# Reading a nanobody interface, swap by swap

How can a nanobody grip a surface where charged and greasy side chains sit side by side? This largely helical site on a bacterial S-adenosylmethionine tRNA ribosyltransferase mixes arginines and other polar groups with methionine, leucines and alanines. The structures and outcomes here are all model predictions, and experiments could tell a different story.

Target sequence: MAAQNNDTRGSNRDVRTAIMQLLAARGPDKTICPSEAARRVRPDAWRPLLPIVREAAGQLAAAGTIVVQQGDRTVDVADARGPIRLALASGKSQQQNSQDEKPDP

Starting nanobody: EVQLLESGGGLVQPGGSLRLSCAASGRAFVIFTAAWFRQAPGKERELVSEIAVDLDIKYADSVKGRFTISRDNSKNTLYLQMNSLKPEDTAVYYCNAKDPFSPNAPRYWGQGTLVTVSS

Backbone model:
Amino acid sequence: MAAQNNDTRGSNRDVRTAIMQLLAARGPDKTICPSEAARRVRPDAWRPLLPIVREAAGQLAAAGTIVVQQGDRTVDVADARGPIRLALASGKSQQQNSQDEKPDP
Amino acid sequence: EVQLLESGGGLVQPGGSLRLSCAASGRAFVIFTAAWFRQAPGKERELVSEIAVDLDIKYADSVKGRFTISRDNSKNTLYLQMNSLKPEDTAVYYCNAKDPFSPNAPRYWGQGTLVTVSS
Repeated sequence: MAAQNNDTRGSNRDVRTAIMQLLAARGPDKTICPSEAARRVRPDAWRPLLPIVREAAGQLAAAGTIVVQQGDRTVDVADARGPIRLALASGKSQQQNSQDEKPDP
Repeated sequence: EVQLLESGGGLVQPGGSLRLSCAASGRAFVIFTAAWFRQAPGKERELVSEIAVDLDIKYADSVKGRFTISRDNSKNTLYLQMNSLKPEDTAVYYCNAKDPFSPNAPRYWGQGTLVTVSS
């Protein structure tokens, strides 16, 4: 039986994939917004996906794959008010602790 | 572009446990689908478990309920927790990574770590 709903469970997985595909293509120093991921999944009916994008972003952030940002701050998507950006988590933790932050004598 | 190094193999009695690790070096391990494969003597290499970038996880039927794949992106490391080990789990275990978004992407393989389950 193929109920014609939006298939929310499949949409969440498709949104997680879209987020990762967009971020991989854009690179570690760039961000995306939720509507980019939604539009990639359903360009003609993307607005209903926006809550699902926030949920997917939360799952990816909890797994340590991405961070959710407002401005330069990493935020918890569940607590965020207003527009958010998504980025690969590897762009924030440092391999060096670091010359930009505190030089040696 | 990505180098993979497995560790944690060894000799263990049936019913025992081992935890395999795969340290990745290079860029952006987080964007790869990561997996464990194994190859027993005389057999073809087979998928044991895989964790996709969308967090979907697969297990071979023969290991479901006994093995758990996980990944710590902050340490760039993939793990395989192997419990209730059986002699038929004896194999060289290989870490694997593949860019799921490039159709021409090579698969990256580690050198392998030997797991022997024997009384």

Numbering runs sequentially along each chain, not by an antibody scheme. Swaps are always in the binder, and target residues are marked as such. Each round modifies the current lead, initially the starting nanobody.

## CDR2 and the target's arginine-bearing helix

Problem 1. Suppose the current lead acquires V53→L + D54→E. V53 rests on target M20, while D54 forms a salt bridge with target R13 and hydrogen-bonds to target R16 and T17. Which way would binding move?

Solution. Sharply downward, the model predicts, and no reliable pose emerges. Both side chains grow, which may crowd the helix.

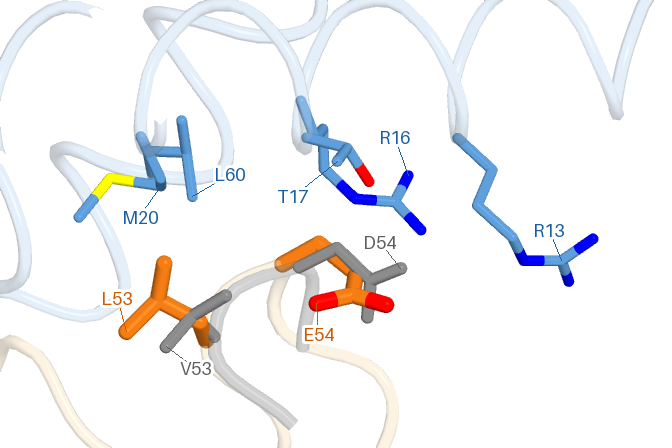
V53→L + D54→E near target R13, R16, T17 and M20, with old side chains gray, new ones orange and target residues blue. Each close-up shows one of several predicted models, with close polar atoms joined by dashes; the text goes by what most predictions agree on, which may be fewer bonds.

Problem 2. Does V53→M + D56→T + F101→L favour binding? V53 touches target M20, D56 pairs with target R13, and F101 in CDR3 covers target M20, Q21 and A24.

Solution. It is predicted to disfavour binding strongly, leaving the pose uncertain. Removing both a charge pair and an aromatic surface may cost too much.

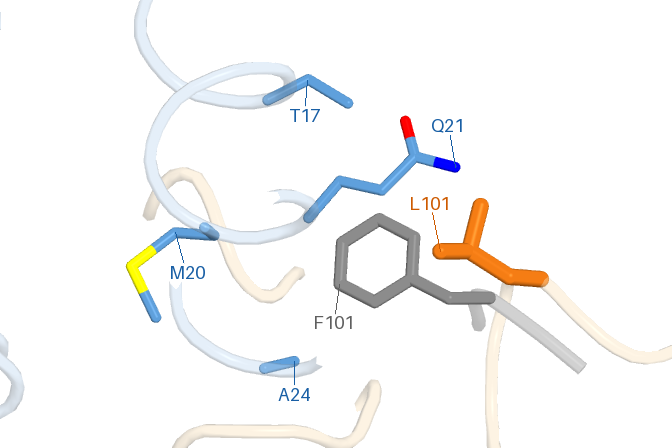
F101→L, laid onto the earlier design's pose, near target M20, Q21 and A24.

## CDR1 and the surrounding surface

Problem 3. Should we expect A28→H + I31→L + V53→P to boost binding? A28 has no stable partner, I31 meets target A24 and L88, and V53 meets target M20.

Solution. Yes, a boost is predicted, and this becomes the current lead. H28 reaches target P28, while L31 and P53 keep their predecessors' partners. D54 loses its salt bridge to target R13, and L55 leaves target Q59. The added contact or a proline-stiffened loop may outweigh those losses.

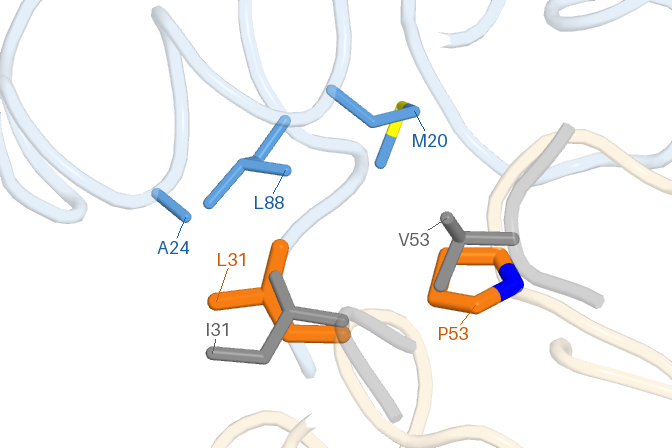
I31→L + V53→P near target M20, A24 and L88.

Problem 4. Is A34→M + S102→R a downgrade? Neither original residue touches the target consistently.

Solution. No, it is a predicted upgrade, and both swaps carry forward. Neither new residue makes steady contact either, so contacts do not explain the gain.

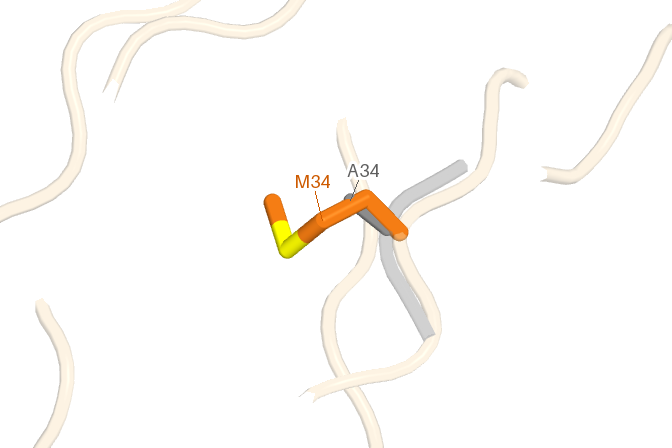
A34→M, with no target residue close enough to draw.

## CDR2 and CDR3 around target M20

Problem 5. Is H28→V + D54→E + F101→M an improvement? H28 touches target P28, D54 hydrogen-bonds to target R16 and T17, and F101 spans target M20, Q21 and A24.

Solution. No, it is a large predicted step backward. V28 makes no steady contact, E54 loses the hydrogen bond to target T17, and M101 retains only target Q21. D56 gains packing against target R13, but framework N73 loses a hydrogen bond to target A63's backbone. The losses probably add up.

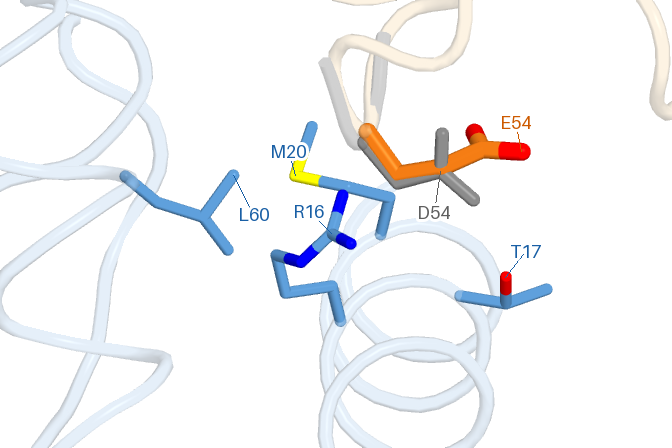
D54→E near target R16, T17 and M20.

Problem 6. What is the effect of P53→Y + F101→L? Both original residues touch target M20, and F101 also reaches target Q21 and A24.

Solution. Negative, and heavily so in the prediction. Y53 still meets target M20, but L101 keeps only target Q21. Leucine probably cannot cover what the flat ring does, though tyrosine may share the blame.

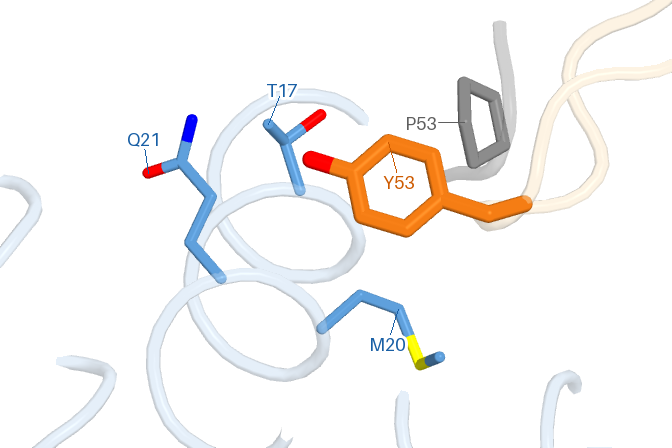
P53→Y near target T17, M20 and Q21.

Problem 7. Where would binding go with H28→G + D54→F + I57→T? H28 meets target P28, D54 sits against target R16 and T17, and I57 has no regular partner.

Solution. Downward, by prediction. G28 and T57 make no steady contact. F54 keeps its packing and the backbone hydrogen bond to target R16, but cannot hydrogen-bond to target T17. D56 gains packing on target R13 and a salt bridge to target R16, apparently too little compensation.

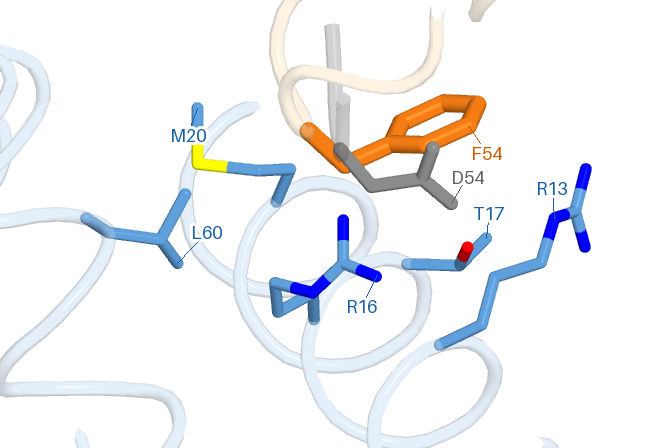
D54→F near target R13, R16, T17 and M20.

Problem 8. Does D54→K + D56→Q favour or disfavour binding? D54 hydrogen-bonds to target R16 and T17, and D56 pairs with target R13.

Solution. The model strongly disfavours it and finds no dependable pose. Removing two negative charges and adding a positive one beside arginines plausibly causes repulsion.

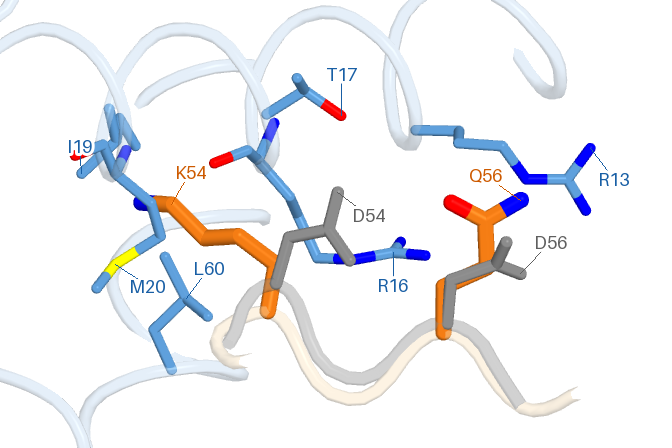
D54→K + D56→Q, laid onto the earlier design's pose, near target R13, R16 and T17.

Problem 9. Is a boost likely from L31→F + P53→L + D54→E? L31 lies against target A24 and L88, P53 against target M20, and D54 against target R16 and T17.

Solution. No, expect a steep decline, with no trustworthy pose. All three side chains enlarge, perhaps overfilling the interface.

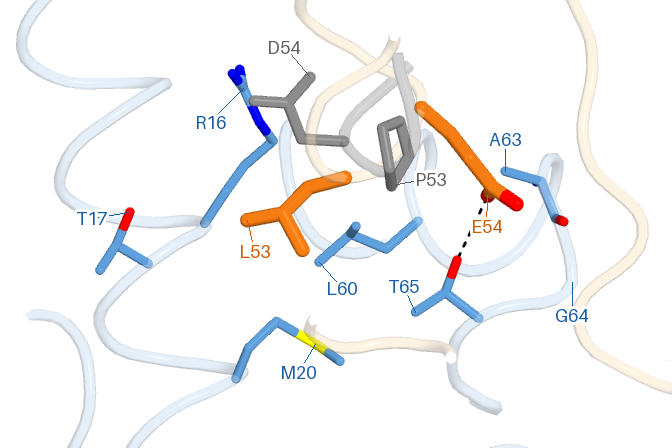
P53→L + D54→E near target R16, T17, M20 and L60.

Problem 10. Should L55→I + D56→L + F101→W count as a downgrade? L55 touches target L60 and A63, D56 pairs with target R13, and F101 covers target M20, Q21 and A24.

Solution. Yes, a predicted downgrade. W101 keeps the same partners, but I55 shifts to target R16 and Q59, L56 loses steady contact, and P53 leaves target M20. V30 newly touches target L88 and N73 hydrogen-bonds to target G64's backbone, which apparently cannot offset the disturbance in CDR2.

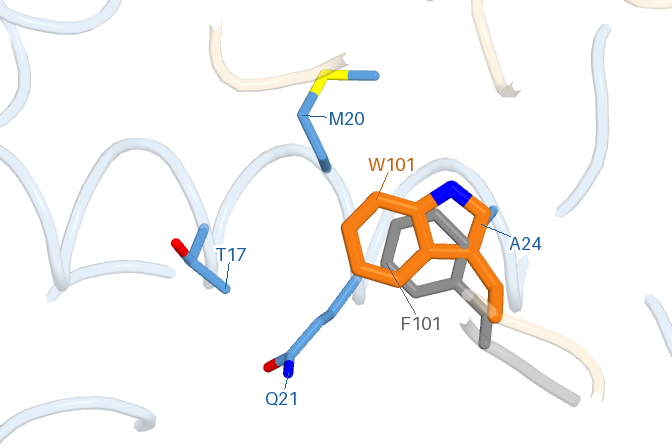
F101→W near target M20, Q21 and A24.

Problem 11. Does H28→A + P53→V improve on the current lead? H28 touches target P28, and P53 touches target M20.

Solution. No, predicted binding falls far back. A28 loses its partner, while V53 still meets target M20. These swaps restore starting residues, suggesting that the histidine's contact, the proline's rigidity or both matter.

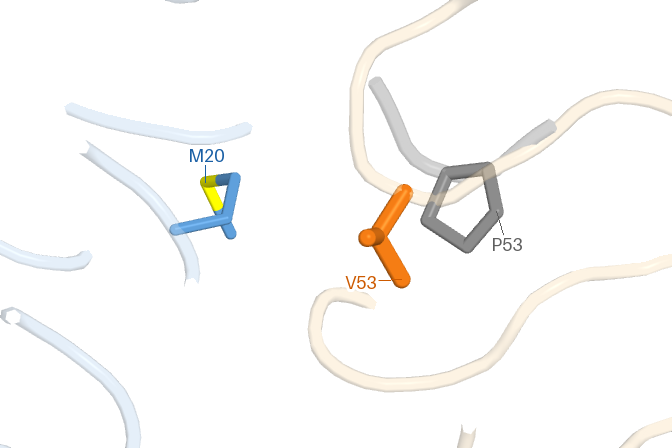
P53→V beside target M20.

Problem 12. What verdict describes the effect of L55→F + F101→Y? L55 meets target L60 and A63, and F101 meets target M20, Q21 and A24.

Solution. Negative, by a wide predicted margin. Y101 keeps its partners, but F55 retains only target A63, and P53 leaves target M20. The ring at 55 may displace CDR2, though tyrosine's hydroxyl could also contribute.

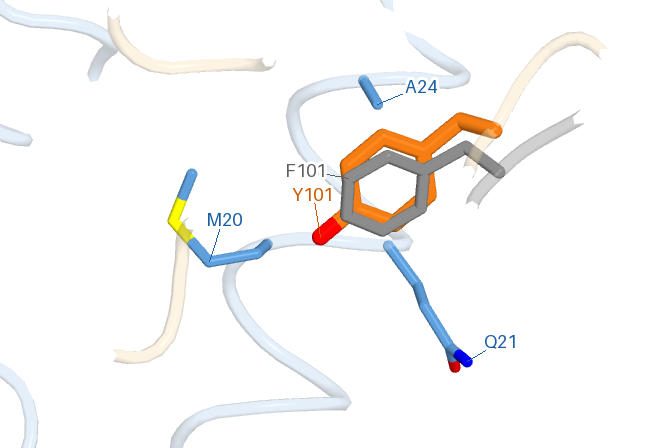
F101→Y near target M20, Q21 and A24.

## CDR2 between the target's helices

Problem 13. If the current lead acquires D54→N + D99→N, which way does binding move? D54 hydrogen-bonds to target R16 and T17, while D99 has no stable target contact.

Solution. Upward, the model predicts, and both swaps join the current lead. N54 keeps both hydrogen bonds but no longer packs against target T17, and N99 has no steady partner. D56 adds packing on target R13 and a salt bridge to target R16. Position 54 seems to need a short polar group more than a charge, though neither swap is tested alone.

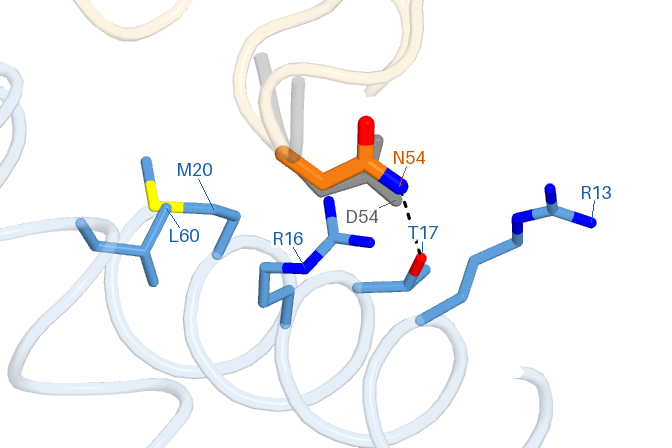
D54→N near target R13, R16, T17 and M20.

Problem 14. Does H28→T + L55→V + F101→L favour binding? H28 meets target P28, L55 meets target L60 and A63, and F101 spans target M20, Q21 and A24.

Solution. It strongly disfavours predicted binding. T28 loses contact, V55 keeps only target L60, and L101 just grazes target A24. N73's hydrogen bond moves from the backbone of target A63 to that of target G64. The smaller side chains probably leave gaps.

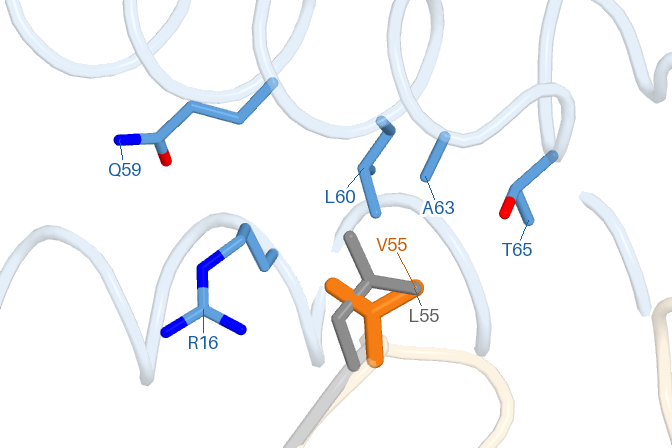
L55→V near target Q59, L60 and A63.

Problem 15. Should we expect a boost from V30→Y + L55→N + D56→S? V30 touches target T65, L55 touches target L60 and A63, and D56 bridges target R13 and R16.

Solution. No, expect a severe decline, with the pose unresolved. Lost hydrophobic packing, lost charge pairing and tyrosine's bulk are all plausible causes.

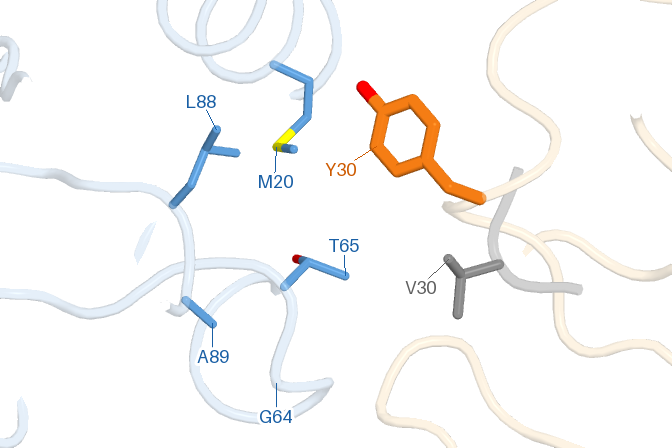
V30→Y near target G64, T65 and L88.

Problem 16. Would P53→F + L55→Q + F101→H be a downgrade? P53 rests on target M20, L55 on target L60 and A63, and F101 on target M20, Q21 and A24.

Solution. Yes, according to the model. F53 adds target T17, but Q55 loses target L60 and H101 loses target M20. The more polar replacements probably suit these greasy partners poorly.

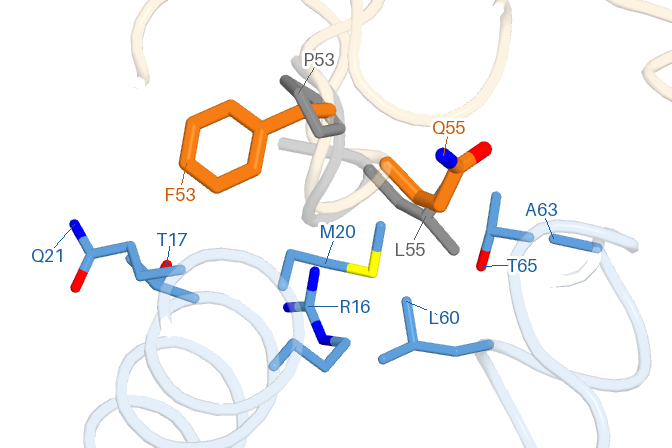
P53→F + L55→Q near target T17, M20, L60 and A63.

Problem 17. Is N54→P + F101→A an improvement? N54 hydrogen-bonds to target R16 and T17, and F101 covers target M20, Q21 and A24.

Solution. No, it is a major predicted setback with no credible pose. Proline lacks both a polar side chain and a backbone NH, and alanine removes the ring, so two anchors probably weaken together.

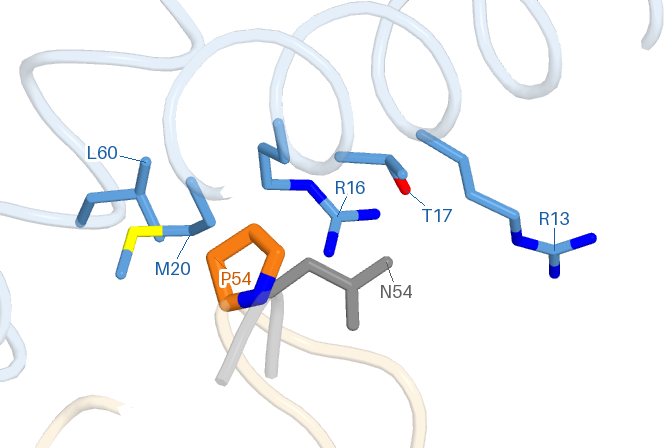
N54→P, laid onto the earlier design's pose, near target R16, T17 and M20.

## What this target wants from a binder

The best design comes from round 13 and carries A28→H + I31→L + A34→M + V53→P + D54→N + D99→N + S102→R. It is predicted to bind far better than the start, with a confidently modelled interface.

Final nanobody: EVQLLESGGGLVQPGGSLRLSCAASGRHFVLFTMAWFRQAPGKERELVSEIAPNLDIKYADSVKGRFTISRDNSKNTLYLQMNSLKPEDTAVYYCNAKNPFRPNAPRYWGQGTLVTVSS

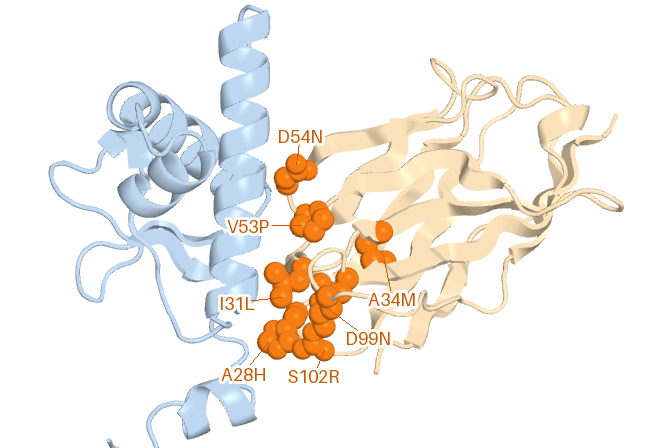
The whole final complex, with the target pale blue, the binder pale orange and side chains that differ from the start as orange spheres.

The predictions favour a compact CDR2: proline at 53 against target M20, a short hydrogen-bonding residue at 54 for target R16 and T17, leucine at 55 against target L60 and A63, and aspartate at 56 for target R13 and R16. They also favour phenylalanine at 101 across target M20, Q21 and A24.

Around that core, H28 meets target P28, V30 meets target T65, L31 packs against target A24 and L88, and framework N73 hydrogen-bonds to target A63 and T65. M34, N99 and R102 arrive in favoured combinations without steady target contacts.

Every round combines swaps, so individual preferences remain inferences. With that caution, the predictions argue against enlarging 53 or 54, placing positive charge near the target's arginines, removing the acid at 56, or replacing H28, L55 or F101 with the alternatives tried here.